# Mutational analysis of a nanobody designed against 4-vinyl reductase 4VR

The target is the 4-vinyl reductase 4VR from Methanococcales.

Target sequence: MAQIPLDILKNTNRPTLGDSINTVLFRIIRFADLEKYLGDGANAVLYASGKKFGESLDLKSVDDVIEFCKDNKIGIVEIVNENPLQVRVYECITCSGLPKMGKTLCHFEGGFIAGCLENIFGKKVQVKETHCAGLGHEYCQFDVKILG

Starting nanobody, numbered sequentially along the chain: QVQLQESGGGLVQAGGSLRLSCAASGGIFQLYHMAWFRQAPGKAREFAAGIRTSRGTTDYEDSVKGRFTISRDNAKNTMYLQMNSLKPEDTAVYYCAAGYPGYYFQLSQAEDYSYWGKGTQVTVSS

A model of the two together, with the target as the first chain:
Amino acid sequence: MAQIPLDILKNTNRPTLGDSINTVLFRIIRFADLEKYLGDGANAVLYASGKKFGESLDLKSVDDVIEFCKDNKIGIVEIVNENPLQVRVYECITCSGLPKMGKTLCHFEGGFIAGCLENIFGKKVQVKETHCAGLGHEYCQFDVKILG
Amino acid sequence: QVQLQESGGGLVQAGGSLRLSCAASGGIFQLYHMAWFRQAPGKAREFAAGIRTSRGTTDYEDSVKGRFTISRDNAKNTMYLQMNSLKPEDTAVYYCAAGYPGYYFQLSQAEDYSYWGKGTQVTVSS
């Protein structure tokens, strides 16, 4: 199944209710069914899905990724180091404010970062989440490995 | 880590022009926001011009607008400052700076830049 383009996803007809949703509805959808149906594979599916989405946007710079995340309220994105390349996300739509759960949660966002950065750098990229509200942190953080 | 090296400074008469270059090595040049800051003797370092990684969006300190032009060439890993209509008050050490993109990043804020060159002297005589 081909990725649905962002321009088509923006086509809405909600004259009474508007286009905003609250974070809780997003999280209900995000967490409701994937582990139930996919078992231990859910994280990899989320990562792969995020990667396809990031690739589809064809963003041209890291600054564009930051602006996209701001505009769509995905999170507040900062580059915090280069060696290794580290991406920090505050107010992450998936995990910000959630309690410690002993695991990372932002698998879609990790994939999204990877897909965006592969387009920007022209190289394969691996992304590993190292900080998350699910681990007790106040932000998400990702180590980025550029493979060549 | 990226290393920055300025060149192109010197002595020039008021009304003249200079072009500064900042060569970058050892990092991912296209990742950075870049800027020129300057420091006159006995004064604090101040922002002169900045250029973002995306779209090449620029910002300038008011006293240099229309006279200075910042640009970058990602293929050559080099940033430039074209300084025209120079005035004695432009006399300063000019520093190249590079910083990581971020939601809170402000081009004019020296604290947001992680890497700095050693500076190049610009002296504008009357």
């Amino acid at each position: 199944m081909a990725q649905i383009p962002l321009d088509i996803l923006k086509n809405t007809n909600r004259p009474t209710l508007g286009d905003s949703i609250n974070t809780v509805l997003f999280r209900i959808i995000r967490f409701a069914d994937l582990e139930k149906y996919l078992g231990d594979g859910a994280n990899a599916v989320l990562y792969a899905s995020g990667k396809k989405f990031g690739e589809s946007l064809d963003l041209k710079s890291v600054d564009d990724v930051i602006e996209f995340c701001k505009d769509n309220k995905i999170g507040i994105v900062e580059i915090v180091n280069e060696n290794p390349l580290q991406v920090r996300v505050y107010e992450c739509i998936t995990c910000s404010g959630l309690p410690k759960m002993g695991k990372t949660l932002c698998h879609f966002e990790g994939g999204f970062i990877a897909g965006c950065l592969e387009n920007i750098f022209g190289k394969k990229v691996q992304v590993k989440e190292t900080h998350c509200a699910g681990l007790g942190h106040e932000y998400c953080q990702f180590d980025v490995k550029i493979l060549g | 880590q990226v290393q920055l090296q300025e060149s192109g400074g010197g002595l020039v008469q008021a009304g003249g022009s200079l072009r500064l270059s900042c060569a970058a090595s050892g990092g991912i040049f296209q990742l950075y926001h870049m800027a020129w800051f300057r420091q006159a003797p006995g004064k604090a370092r101040e922002f002169a011009a900045g250029i973002r990684t995306s779209r090449g969006t620029t910002d300038y300190e008011d006293s240099v607008k229309g006279r200075f032009t910042i640009s970058r060439d990602n293929a050559k890993n080099t940033m430039y400052l074209q300084m025209n209509s120079l005035k004695p008050e432009d006399t300063a050490v000019y520093y190249c700076a590079a910083g990581y993109p971020g939601y809170y990043f402000q081009l004019s804020q020296a604290e947001d830049y992680s890497y700095w060159g050693k500076g190049t002297q610009v002296t504008v005589s009357s």

All structures and binding effects described here are predicted by computation, and none is measured experimentally.

## 1. P101N

The predicted affinity of the P101N variant comes out far behind that of the starting design. In the binder's CDR3, P101 rests against target V62 and I79 and shares a backbone hydrogen bond with I79. With asparagine, no reliable bound structure emerges. A polar amide probably suits this hydrophobic patch poorly, and proline stays.

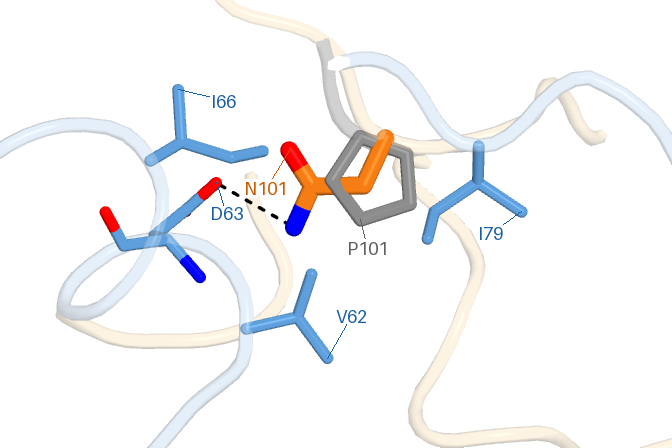
P101N is shown near target V62, D63, I66 and I79, with the old side chain gray, the new one orange and target residues blue. These views use one predicted model apiece and draw its polar contacts as dashes; only those that persist from model to model count as bonds in the text.

## 2. L31F+Y32K+R52Y+S54Y

L31F+Y32K+R52Y+S54Y yields a binder predicted to grip the target far less firmly than the starting design. Originally, CDR1 residue L31 touches target V62 and its neighbor Y32 hydrogen-bonds to target E82. In CDR2, R52 and S54 hold target D63 through a salt bridge and a hydrogen bond, respectively. The variant cannot be placed with confidence and is dropped. Losing the positive charge at 52 may contribute, but no single mutation can be blamed.

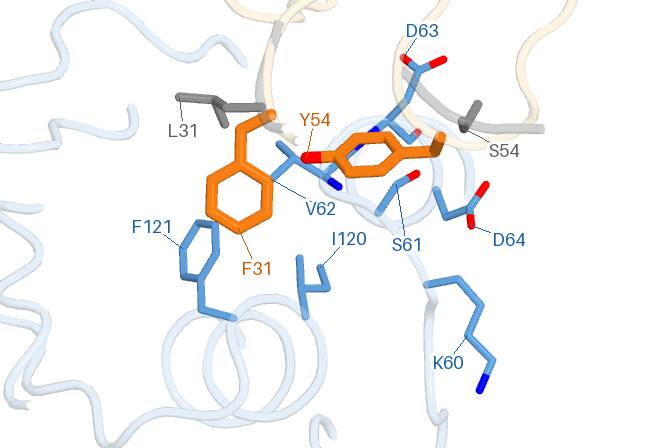
L31F and S54Y are overlaid on the earlier design's pose, near target V62, D63, I120 and F121.

## 3. G27F

If we introduce G27F, we see much looser predicted binding. G27 in CDR1 only grazes target E82, and the variant has no dependable binding mode, so the contacts do not explain the loss. The loop may need glycine's flexibility or lack room for a ring. The starting design stands.

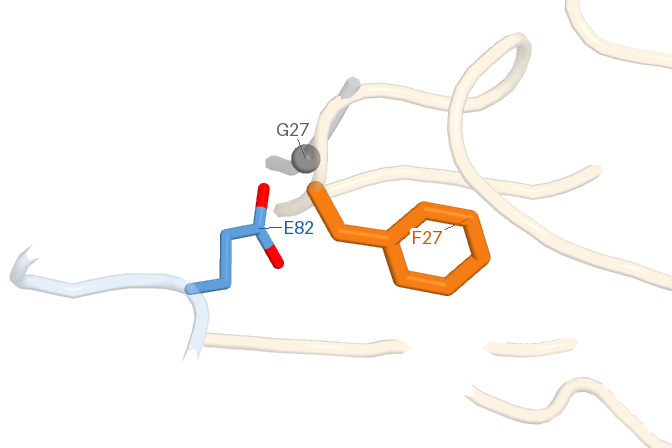
G27F is shown beside target E82.

## 4. R52Y+S54W+Y103W+Y104R

The effect of R52Y+S54W+Y103W+Y104R on predicted binding is strongly negative. The CDR2 mutations replace side chains that bond to target D63. In CDR3, Y103 originally lies against target K70 and I76, Y104 also meets I76, and this stretch of backbone bonds to target V77 and E78. The variant has no trustworthy pose and is discarded. It shares R52Y with variant 2, which makes that mutation suspect without isolating it.

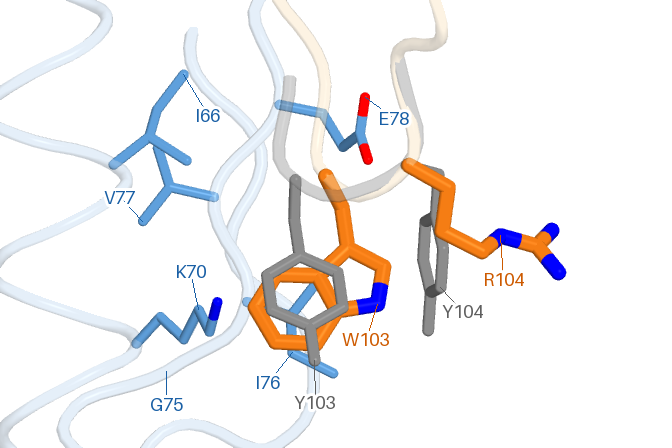
Y103W and Y104R are overlaid on the earlier design's pose, near target K70, I76, V77 and E78.

## 5. S108V

The predicted affinity of the S108V variant, set against the starting design, comes out ahead. Neither serine nor valine at this CDR3 position makes lasting contact with the target, so the benefit may be indirect, perhaps through loop shape. This variant becomes the best design so far.

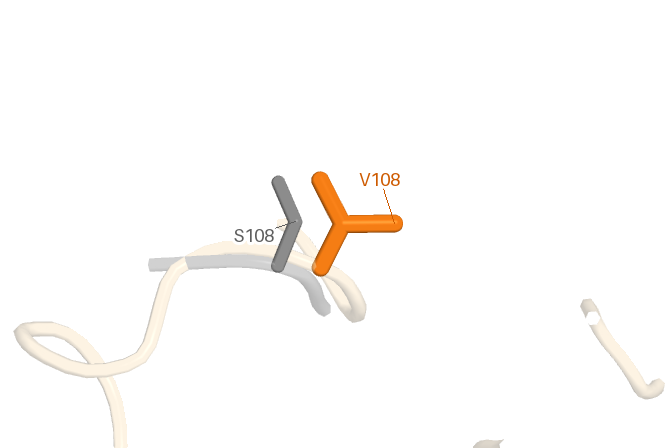
S108V is shown with no target residue close enough to draw.

## 6. P101A

P101A yields a binder expected to grip the target more firmly than the best design so far. Alanine keeps the contact with target V62 and the backbone hydrogen bond to I79, although it gives up packing against I79. Elsewhere, binder L31 trades target V62 for L85 and F121, and binder R52 settles against target D63. A small nonpolar residue may let the neighboring loops seat better. P101A is carried forward with S108V.

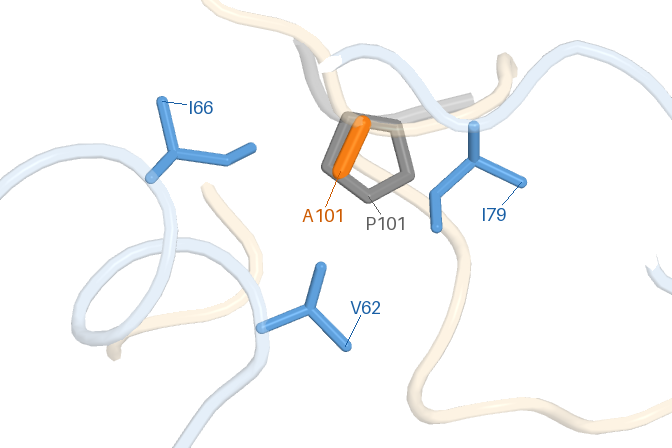
P101A is shown with target V62, I66 and I79.

## 7. I28V+Y32Q+R52K+S54D

With I28V+Y32Q+R52K+S54D, we see looser predicted binding. In CDR1, the shorter V28 no longer reaches target I146, and Q32 loses the hydrogen bond to target E82. In CDR2, K52 touches target D63 without arginine's salt bridge, while D54 bonds to D63 through its backbone but brings a like charge close.

Binder T53 gains hydrogen bonds to D63, but binder H33 loses that contact and Y100 loses part of its hold on target N81 and E82. Weaker polar pairing and charge repulsion are both plausible causes, and none of these mutations is kept.

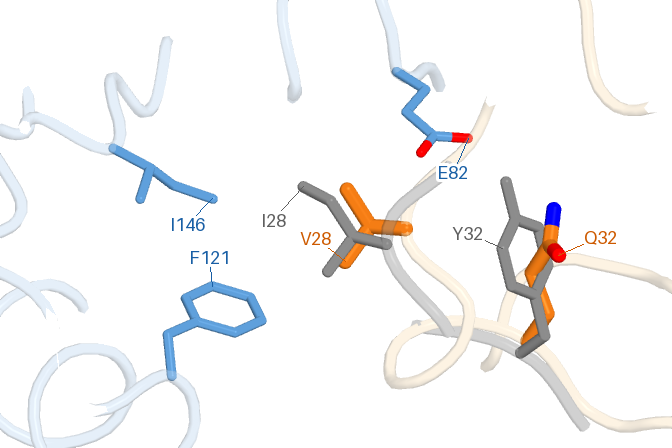
I28V and Y32Q are shown with target E82, F121 and I146.

## 8. A101I

The effect of A101I on computed binding is strongly negative. Isoleucine retains the backbone bond to target I79 and extends its packing from target V62 to I66 and I79. Binder S54 gains a hydrogen bond to target D63, and binder R55 gains salt bridges to target D64 and E67. However, binder L31 loses target F121, and binder H33 and R52 stop packing against D63.

The branched side chain may push the loops out of their preferred seating, so that added contacts do not amount to a better fit. Alanine stays.

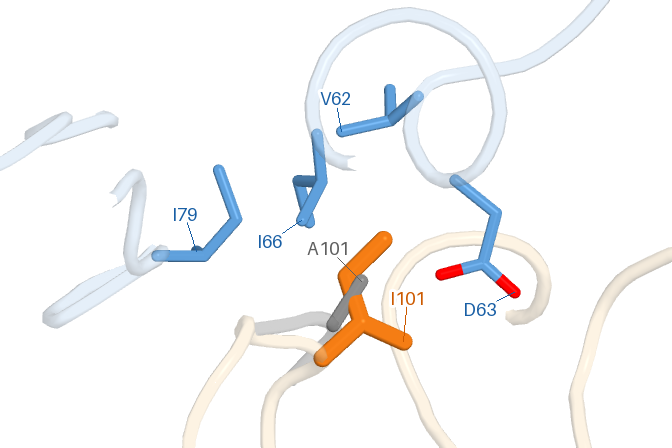
A101I is shown with target V62, D63, I66 and I79.

## 9. Y32R

The predicted affinity of the Y32R variant comes out behind that of the best design so far. In CDR1, tyrosine both hydrogen-bonds to target E82 and lies against it, whereas arginine forms only a salt bridge. Binder R55 gains a salt bridge to target D64, but binder T53 loses its bond to the backbone of target D63, and binder A101 leaves target V62. Charge pairing apparently does not make up for the ring's fit, and Y32 is retained.

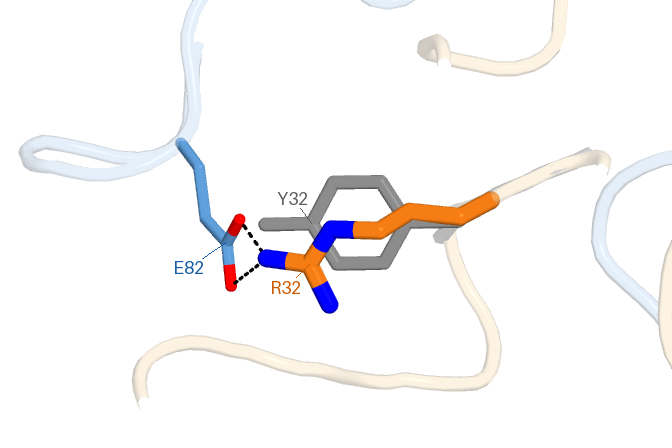
Y32R is shown beside target E82.

## 10. Y104F

Y104F yields a binder predicted to grip the target about as firmly as the best design so far. Phenylalanine preserves this CDR3 position's packing against target I76 and E78 and its backbone bond to E78, and adds contact with target Y90. The hydroxyl appears dispensable, but the mutation is not adopted here.

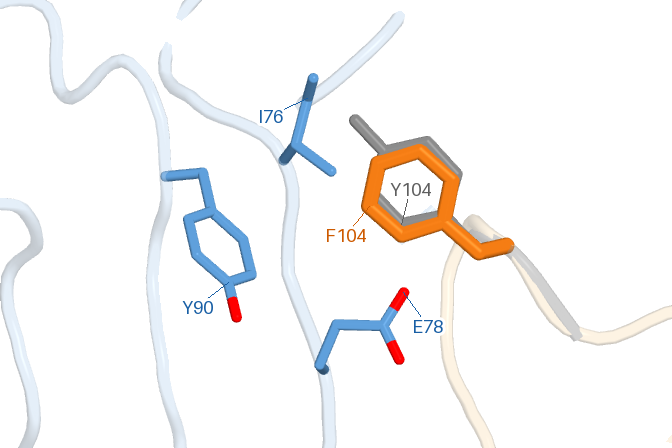
Y104F is shown with target I76, E78 and Y90.

## 11. S54L

If we introduce S54L, the modelled binding is looser. Serine in CDR2 skims target S61, D63 and D64, while leucine brushes only S61. Binder T53 gains hydrogen bonds to D63, but binder A101 loses target V62. Leucine probably finds little to bury against this polar, acidic surface, and serine stays.

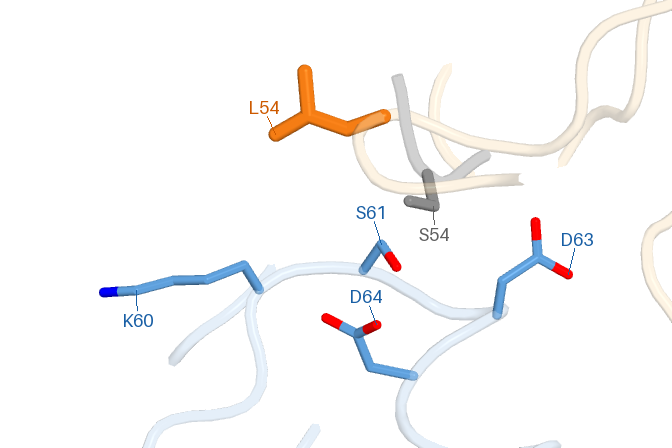
S54L is shown with target K60, S61, D63 and D64.

## 12. Q109I

The effect of Q109I on predicted binding is essentially neutral. Neither side chain at this CDR3 position engages the target consistently, which fits the unchanged result. Glutamine is kept.

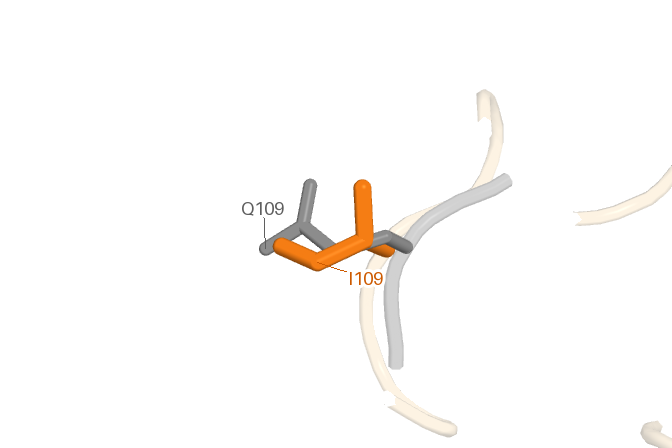
Q109I is shown with no target residue near enough to draw.

## 13. H33N+T58I+Y104F+S114N

The computed affinity of the H33N+T58I+Y104F+S114N variant comes out ahead of the best design so far. In CDR1, N33 only brushes target D63, against which histidine had packed, and binder T53 and S54 gain hydrogen bonds to that aspartate. Binder F104 again reaches target Y90. Positions 58 in CDR2 and 114 in CDR3 have no persistent target contact before or after.

The smaller residue at 33 may give CDR2 better access to D63, but its effect is not isolated, and Y104F alone is neutral. All four mutations are carried forward.

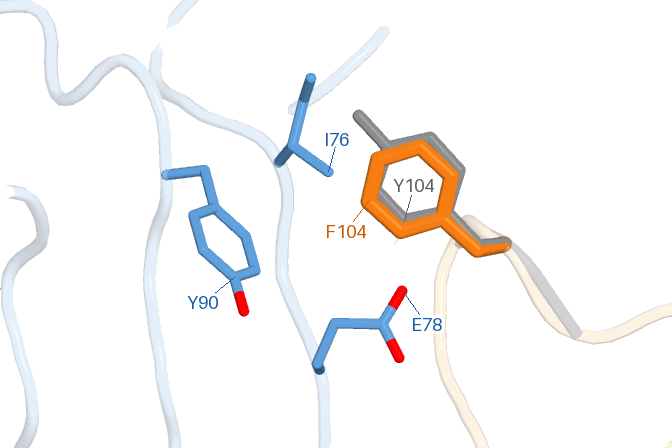
The Y104F mutation of this variant is shown with target I76, E78 and Y90.

## 14. F104Y

F104Y yields a binder expected to hold the target about as firmly as the best design so far. The restored tyrosine keeps the same contacts with target I76, E78 and Y90, although binder Q30 loses target F121. Either ring therefore seems adequate, suggesting that the gain in variant 13 comes from among its other mutations. F104 remains.

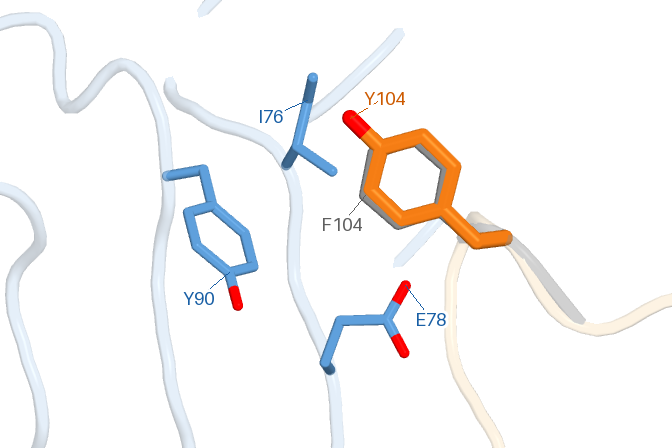
F104Y is shown with target I76, E78 and Y90.

## 15. S54K

If we introduce S54K, predicted binding holds about steady. Lysine keeps the CDR2 backbone bond to target D63, lies against that residue and forms salt bridges with target D64 and E67. Its charge suits the acidic helix, but the cost of desolvating and ordering a flexible side chain may cancel the gain. Serine is retained.

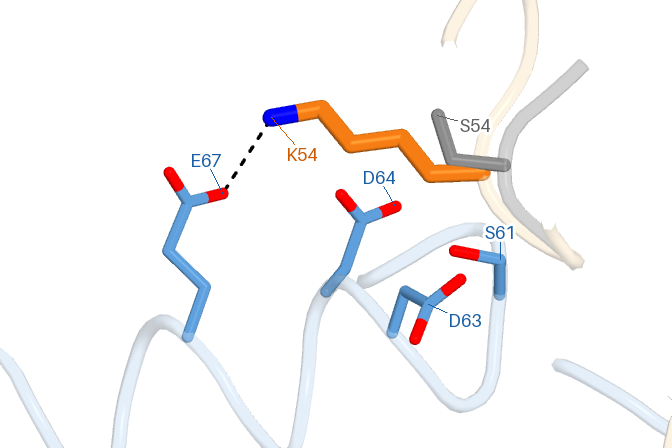
S54K is shown with target S61, D63, D64 and E67.

## The best design and what the target favors

The best design overall is variant 13, which carries H33N+T58I+P101A+Y104F+S108V+S114N and is predicted to bind far better than the starting design.

Final sequence: QVQLQESGGGLVQAGGSLRLSCAASGGIFQLYNMAWFRQAPGKAREFAAGIRTSRGTIDYEDSVKGRFTISRDNAKNTMYLQMNSLKPEDTAVYYCAAGYAGYFFQLVQAEDYNYWGKGTQVTVSS

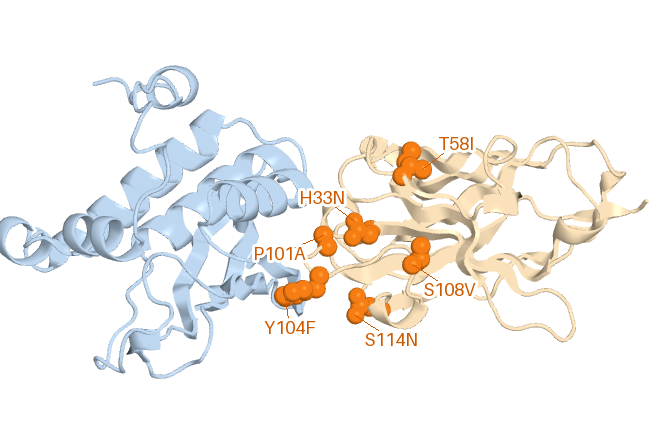
The whole final complex is shown with the target pale blue, the binder pale orange and side chains that differ from the start as orange spheres.

The predictions favor a CDR3 whose backbone at 101, 103 and 104 bonds to the target strand from V77 to I79, with aromatic side chains at 100, 103 and 104 covering the surrounding surface. Tyrosine and phenylalanine serve equally at 104. Position 101 does best with small, nonpolar alanine, while polar asparagine and bulky isoleucine are strongly disfavored. Valine at 108 helps without steady target contact.

In CDR1, the favored design places hydrophobic I28 and L31 against target F121 and keeps tyrosine at 32 for target E82. In CDR2, the R52 salt bridge and hydrogen bonds from T53 and S54 converge on target D63, with either serine or lysine acceptable at 54. The predictions argue against phenylalanine at 27, arginine at 32 and leucine at 54. Less certainly, because they occur only in combinations, they also argue against replacing R52 or placing an aromatic or acidic residue at 54.